The target is a DUF6881 domain-containing protein from Labrenzia sp. VG12, and its partner here is a 77-residue minibinder.

Target sequence: MAMRYLKVVSIHGNLEEPNICYYEDDEDDHLWTRRVMEIFPDGTFGMASGEFEYGKTFLPTEGSISFDEIAAEVGVVPFVITQEEFERIWGRLLFRMRFEKGAGEALE

Starting binder: MKKTYLTFEKYLGGELLTIVIELEGDDVDIIQYDEDGEEIERKSFNMKESNRKELKEHIAMIFKGDDIGYIKYREEN

Computed backbone of the complex, before any changes:
């Protein structure tokens, strides 16, 4: 199974939109996003997978947008990253989520 | 006029750098501080000017890698 890992940096002061996003997109399935992380201007975050949603973040309901479409927007810079980098950030945010929820309250 | 501060932390060679992005209208200042709090770099851009490519290149250089940490938001009038 081939996955594409993206990091997208967006420079803006809109609290409702993330400044840093990470995507795990399935290259064998129309670039459907399997995991996503969003980090917002105030340092709060959201994350989602097929198993759960946290914060304001949910999995896209359509296939992912192209790298070139992302790169064309003013103030937005995409990076192709490794799975290793994605997993490190995922693990870091997962720990934060569980700490904030106190032993996984969201699973109730 | 509101001025927005976005704060990120980045490790480079074991040193903690603080990156502050100041937004005021279309003006963007990107400032780097060393771990002692001394300003080591400052670059200014405008999102409506021809230097938008330079802004993207600078962002790409700063945010490359996995060692960029927290975002903190602050707003001043």
């Amino acid at each position: 199974m081939a996955m594409r890992y993206l990091k997208v940096v967006s420079i803006h002061g809109n609290l409702e939109e993330p400044n840093i996003c990470y995507y795990e997109d399935d290259e064998d399935d129309h670039l459907w996003t399997r995991r996503v992380m969003e980090i917002f201007p105030d340092g709060t975050f959201g994350m989602a997978s097929g198993e759960f949603e946290y914060g304001k973040t949910f999995l896209p309901t359509e296939g992912s947008i192209s790298f070139d479409e992302i790169a064309a927007e003013v103030g937005v810079v995409p990076f192709v990253i490794t799975q290793e980098e994605f997993e490190r950030i995922w693990g870091r945010l997962l720990f934060r989520m569980r700490f904030e929820k106190g032993a996984g309250e969201a699973l109730e | 006029m509101k001025k927005t501060y976005l704060t990120f932390e980045k490790y480079l060679g074991g040193e903690l750098l603080t990156i502050v992005i100041e937004l005021e209208g279309d003006d963007v200042d990107i400032i780097q501080y060393d771990e002692d709090g001394e300003e080591i770099e400052r670059k200014s851009f405008n999102m409506k000017e021809s230097n938008r490519k330079e802004l993207k290149e600078h962002i790409a250089m700063i945010f490359k890698g996995d060692d960029i940490g927290y975002i903190k938001y602050r707003e001043e009038n």

The site on the target includes the hydrophobic residues V9, I11, I20, V74, V77 and F79, a loop around P41, and a helix bearing E85, R88 and R92. All structures and changes in binding below are computed, not measured. Each trial makes substitutions in the binder and is compared with the best design so far.

Before I21->Y goes on an order sheet, is it predicted to hurt binding?

Result: Yes, predicted binding suffers. Either side chain at this strand position rests on target I11, but binder M47 loses that residue and binder I71 loses target F40 and G43. The bulkier ring may displace the binder.

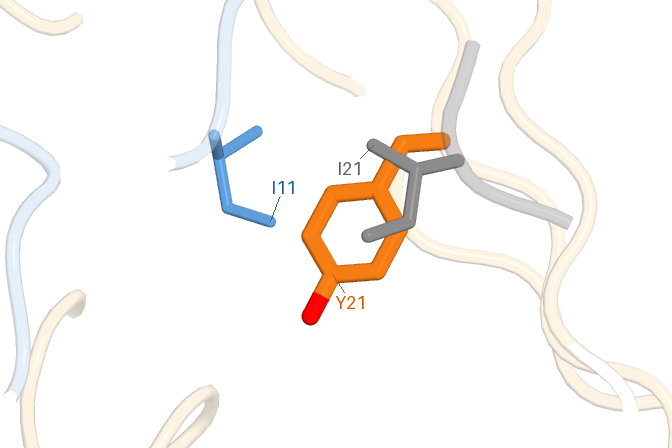
I21->Y beside target I11, with the old side chain gray, the new one orange and target residues blue. Throughout, dashed lines are the polar contacts of just the one model drawn; a bond that most other predictions lack is treated as absent in the text.

What is the computed binding verdict on L23->I, I30->V, R52->K and I68->F?

Result: Unfavorable, with weaker predicted binding. Binder position 23 keeps target I11 and H12, position 30 stays off the interface, and position 68 only grazes the target. Lysine 52 gives up the arginine's packing on target V74, a possible but unisolated cause.

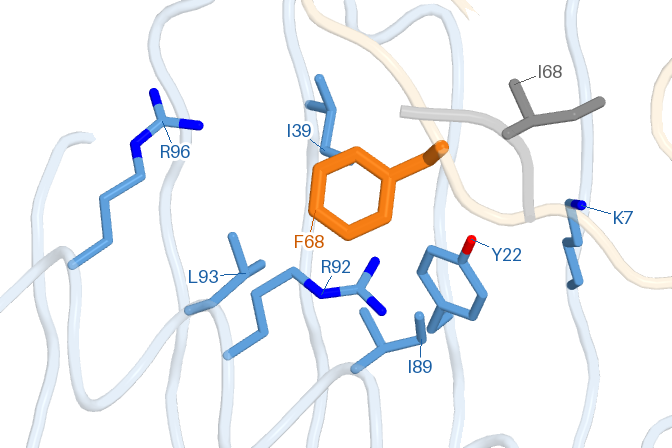
I68->F with target Y22, I39 and R92.

Does T4->I give better predicted affinity than the best design so far?

Result: Yes, predicted affinity improves, and the substitution is kept. In the binder's first strand, threonine only brushes target G13, whereas isoleucine packs against it. Glycine leaves its backbone exposed, which probably suits a larger nonpolar neighbor.

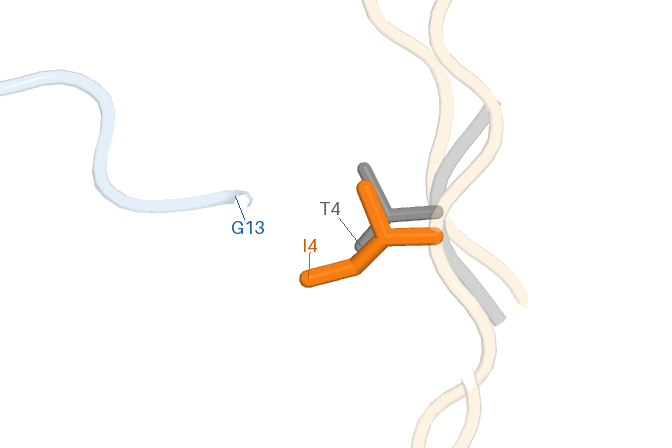
T4->I beside target G13.

Are F8->T, K56->H, F63->G and D66->F expected to hurt binding?

Result: Yes, modelled binding weakens. Binder position 8 loses target I20, glycine 63 abandons packing on target V9, I11 and F79, and phenylalanine 66 cannot keep the salt bridge to target R88. Histidine 56 still hydrogen-bonds to the target backbone. Any of the losses could contribute.

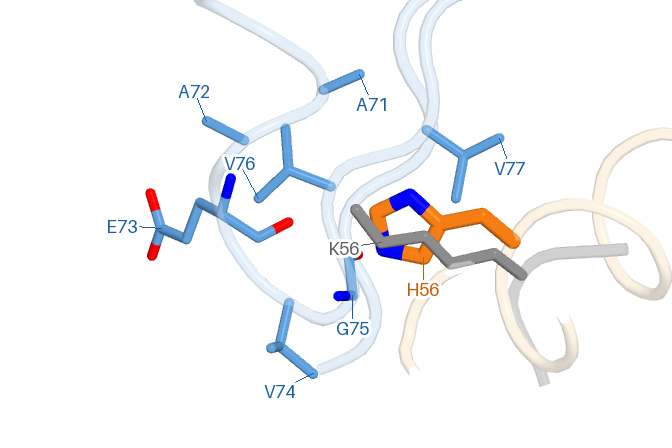
K56->H with target residues A71 through V77.

What is the predicted verdict on L6->V, R52->K, K56->N and F63->V?

Result: Unfavorable, with far weaker predicted binding. Binder positions 52 and 56 both hydrogen-bond to the target backbone, and position 6 remains marginal. Valine 63 keeps target V9 and F79 but loses I11 and a backbone hydrogen bond to K7. Losing the ring may matter, though it is one change among four.

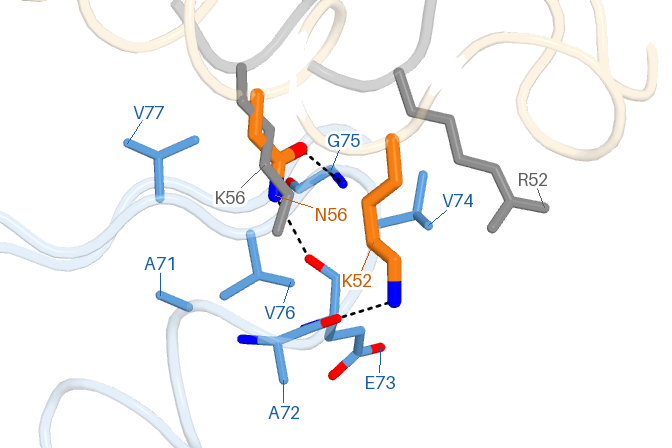
K56->N and R52->K with target residues A71 through V77.

Does L55->F raise predicted affinity?

Result: No, predicted affinity is about equal, and leucine stays. This binder helix position goes from no stable contact to packing on target I11, G75 and V77. Binder F63 meanwhile loses target I11, so gain and loss may cancel.

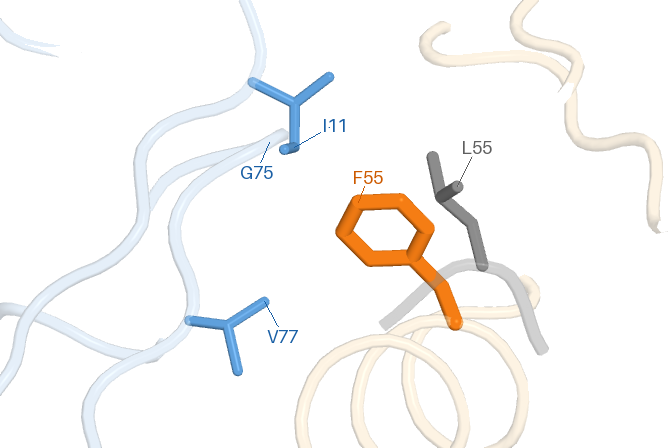
L55->F with target I11, G75 and V77.

Before ordering L6->A, L23->V, D67->T and I68->R, should we expect them to hurt binding?

Result: Yes, predicted binding suffers greatly. Binder valine 23 hardly reaches target I11 and H12, where leucine packs, and arginine 68 finds no lasting partner. Position 67 stays peripheral, while alanine 6 meets target P41. Shortening two strand leucines may loosen the interface or the fold.

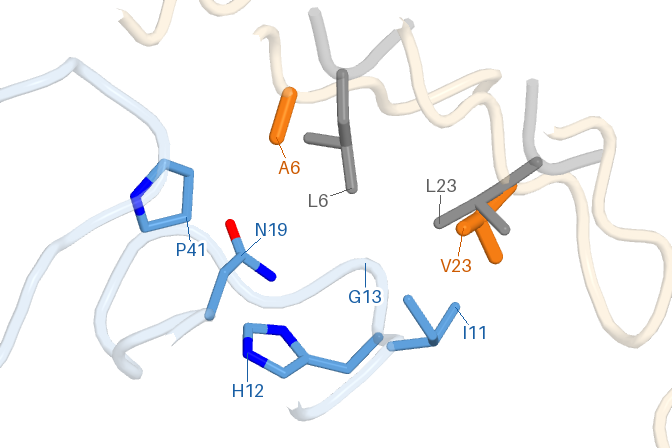
L23->V and L6->A with target I11, H12, G13, N19 and P41.

What is the modelled binding verdict on K56->R and F63->Y?

Result: Favorable, with stronger predicted binding, and both are carried forward. Binder arginine 56 retains target V77 but drops the lysine's hydrogen bonds to the backbone of target A71 and E73. Tyrosine 63, in a binder loop, keeps target K7, V9 and I11 and trades F79 for I20. This trial alone cannot divide the credit.

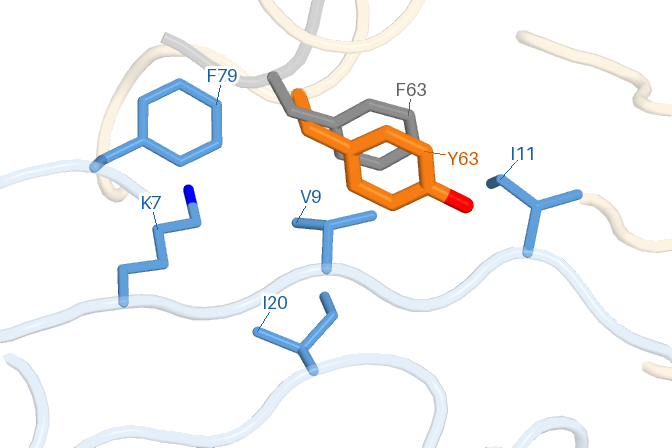
F63->Y with target K7, V9, I11, I20 and F79.

Do M47->I, Y63->F, G65->D and D66->A give better computed affinity?

Result: No, computed affinity is far poorer. Binder position 47 keeps target V74, but position 63 loses target I11. Aspartate 65 puts a negative charge near target E85, and alanine 66 forfeits the salt bridge to target R88, although binder D67 picks it up. Charge repulsion is one plausible contributor.

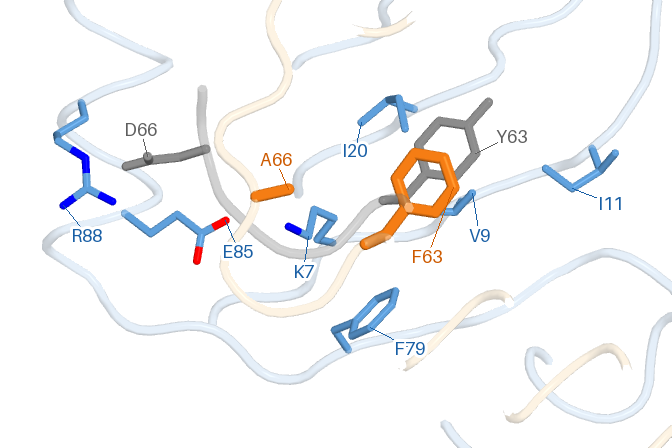
Y63->F and D66->A with target K7, V9, I11, I20, F79, E85 and R88.

Is L6->Q predicted to hurt binding?

Result: Yes, predicted binding falls sharply, and the complex cannot be modelled reliably. Binder L6 only skims target H12, N19 and P41, so its contacts do not explain this. The leucine may instead support the binder's own structure.

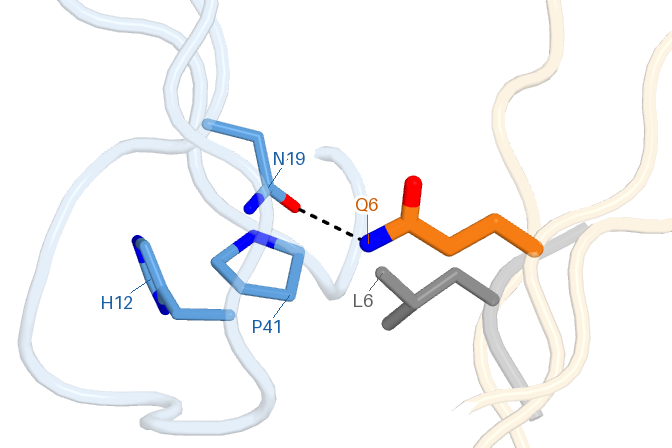
L6->Q with target H12, N19 and P41.

What is the predicted verdict on Y63->V and I71->L?

Result: Unfavorable, with much weaker predicted binding. Binder leucine 71 gains packing on target N19 and P41 and a backbone hydrogen bond to G43. Valine 63 exchanges target I11 and I20 for F79. The missing ring is again a suspect, though not isolated.

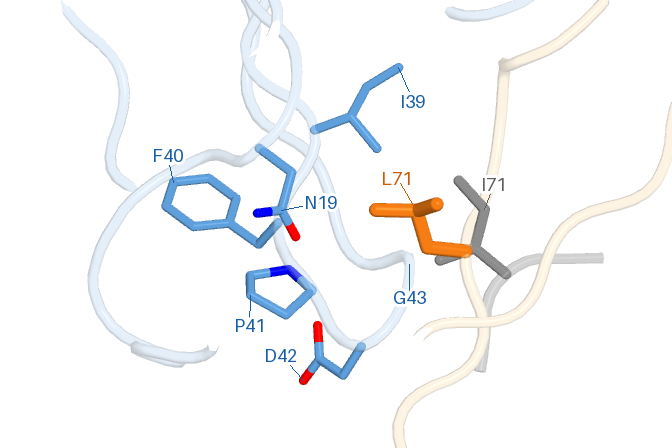
I71->L with target N19 and I39 through G43.

Do M47->S and Y63->F improve expected affinity?

Result: No, expected affinity is poorer. The small, polar serine in this binder loop loses methionine's contact with target V74, while phenylalanine 63 shifts from target I20 to F79. Either could be responsible.

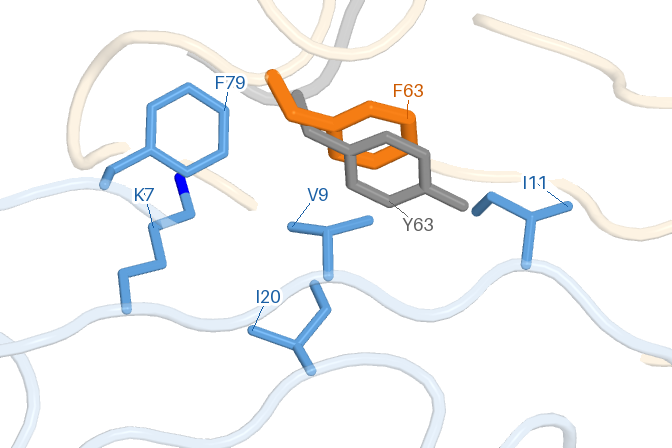
Y63->F with target K7, V9, I11, I20 and F79.

Before L6->M and L23->Y are ordered, are they predicted to hurt binding?

Result: Yes, predicted binding is far weaker, with no trustworthy model of the complex. Binder L23 packs on target H12 beforehand, and L6 lies at the fringe. With no new contacts to read, the cause is uncertain, but every design replacing L6 has fared much worse.

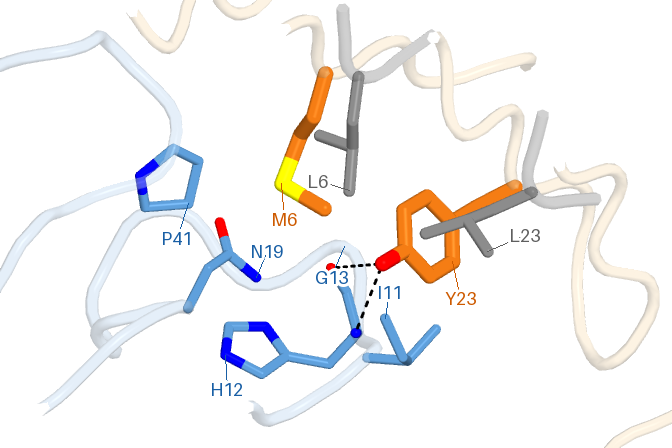
L23->Y and L6->M with target I11, H12, G13, N19 and P41.

What is the computed binding verdict on R56->K?

Result: Indifferent, with no real predicted change, so arginine stays. Both residues reach from the binder's helix to target V77, and lysine adds hydrogen bonds to the backbone of target A71, E73 and V76. Since reverting costs little, the earlier gain from K56->R with F63->Y probably comes from the tyrosine.

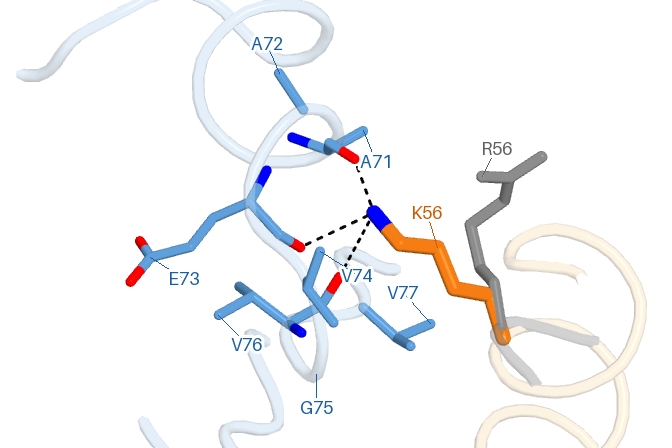
R56->K with target residues A71 through V77.

Does E15->K give better predicted affinity?

Result: No, predicted affinity is about the same, and glutamate remains. Neither side chain on this binder strand holds a contact with the target, which likely explains why reversing the charge matters so little.

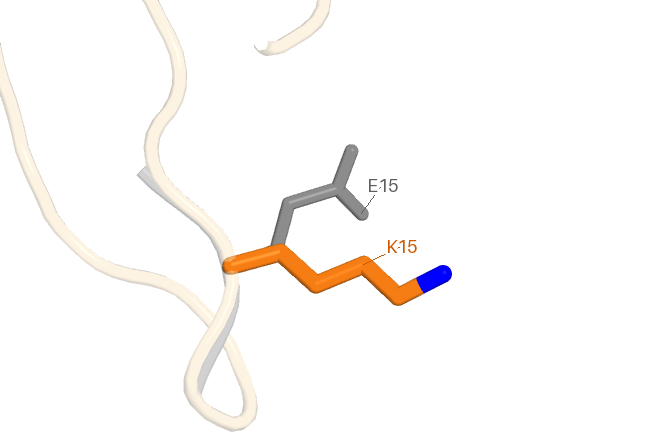
E15->K, with no target residue near enough to be drawn.

Should we expect Y63->Q to hurt binding?

Result: Yes, modelled binding suffers heavily. The binder's glutamine hydrogen-bonds to target K7 and touches F79, but loses the tyrosine's packing on V9, I11 and I20. This single substitution suggests that a flexible, polar side chain cannot replace a ring on that hydrophobic patch.

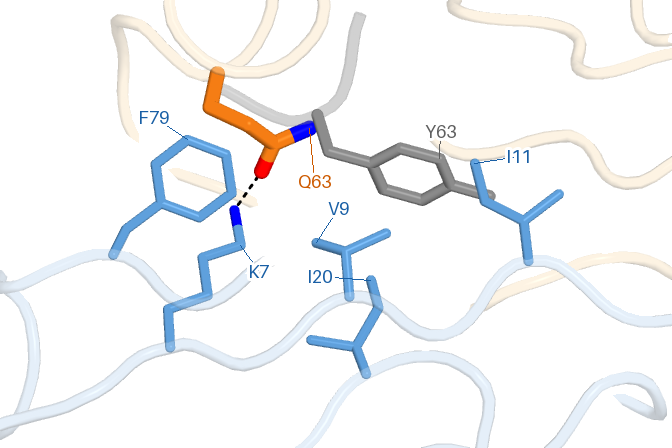
Y63->Q with target K7, V9, I11, I20 and F79.

What is the predicted binding verdict on R52->M, L55->M, Y63->W and D66->E?

Result: Favorable, with stronger predicted binding, and all four are kept. Binder methionine 52 maintains packing on target V74 without a charge, and methionine 55 just grazes target G75. Tryptophan 63 covers target V9 and F79, giving up K7, I11 and I20, while binder F8 gains target N19 and I20. Glutamate 66 preserves the salt bridge to target R88, though it still lies near the like-charged E85. The larger ring may help, but no substitution can be credited alone.

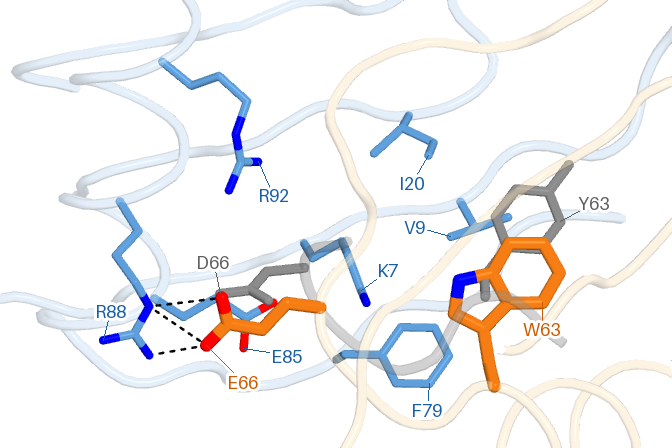
D66->E and Y63->W with target K7, V9, I20, F79, E85, R88 and R92.

That design is the best overall. It carries T4->I, R52->M, L55->M, K56->R, F63->W and D66->E, and is predicted to bind far better than the start, through a confidently modelled interface.

Final binder: MKKIYLTFEKYLGGELLTIVIELEGDDVDIIQYDEDGEEIERKSFNMKESNMKEMREHIAMIWKGEDIGYIKYREEN

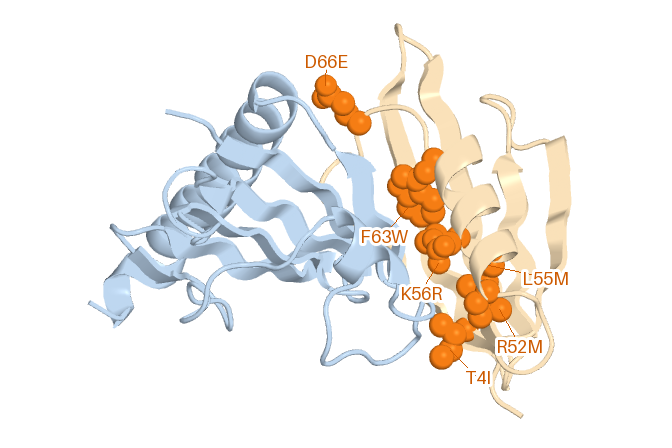
The final complex, with the target pale blue, the binder pale orange and side chains differing from the start as orange spheres.

The predictions favor broad hydrophobic coverage of this target. Binder position 63 wants a large aromatic, tyrosine or tryptophan, over the patch around target V9. Isoleucine suits binder position 4, against target G13. Binder I21 and I59 cover target I11, L23 meets target H12, and M52 meets target V74, while F8, I71 and Y73 line the region around target I20 and P41. Binder position 56 accepts lysine or arginine beside target V77, and the best designs keep an acid at 66 for target R88.

The predictions argue against glutamine at binder position 63, tyrosine at 21 and replacing L6, especially with glutamine. Less certainly, since they come only in combinations, they disfavor small residues at 63, replacing L23, serine at 47 and an acid at 65 near target E85.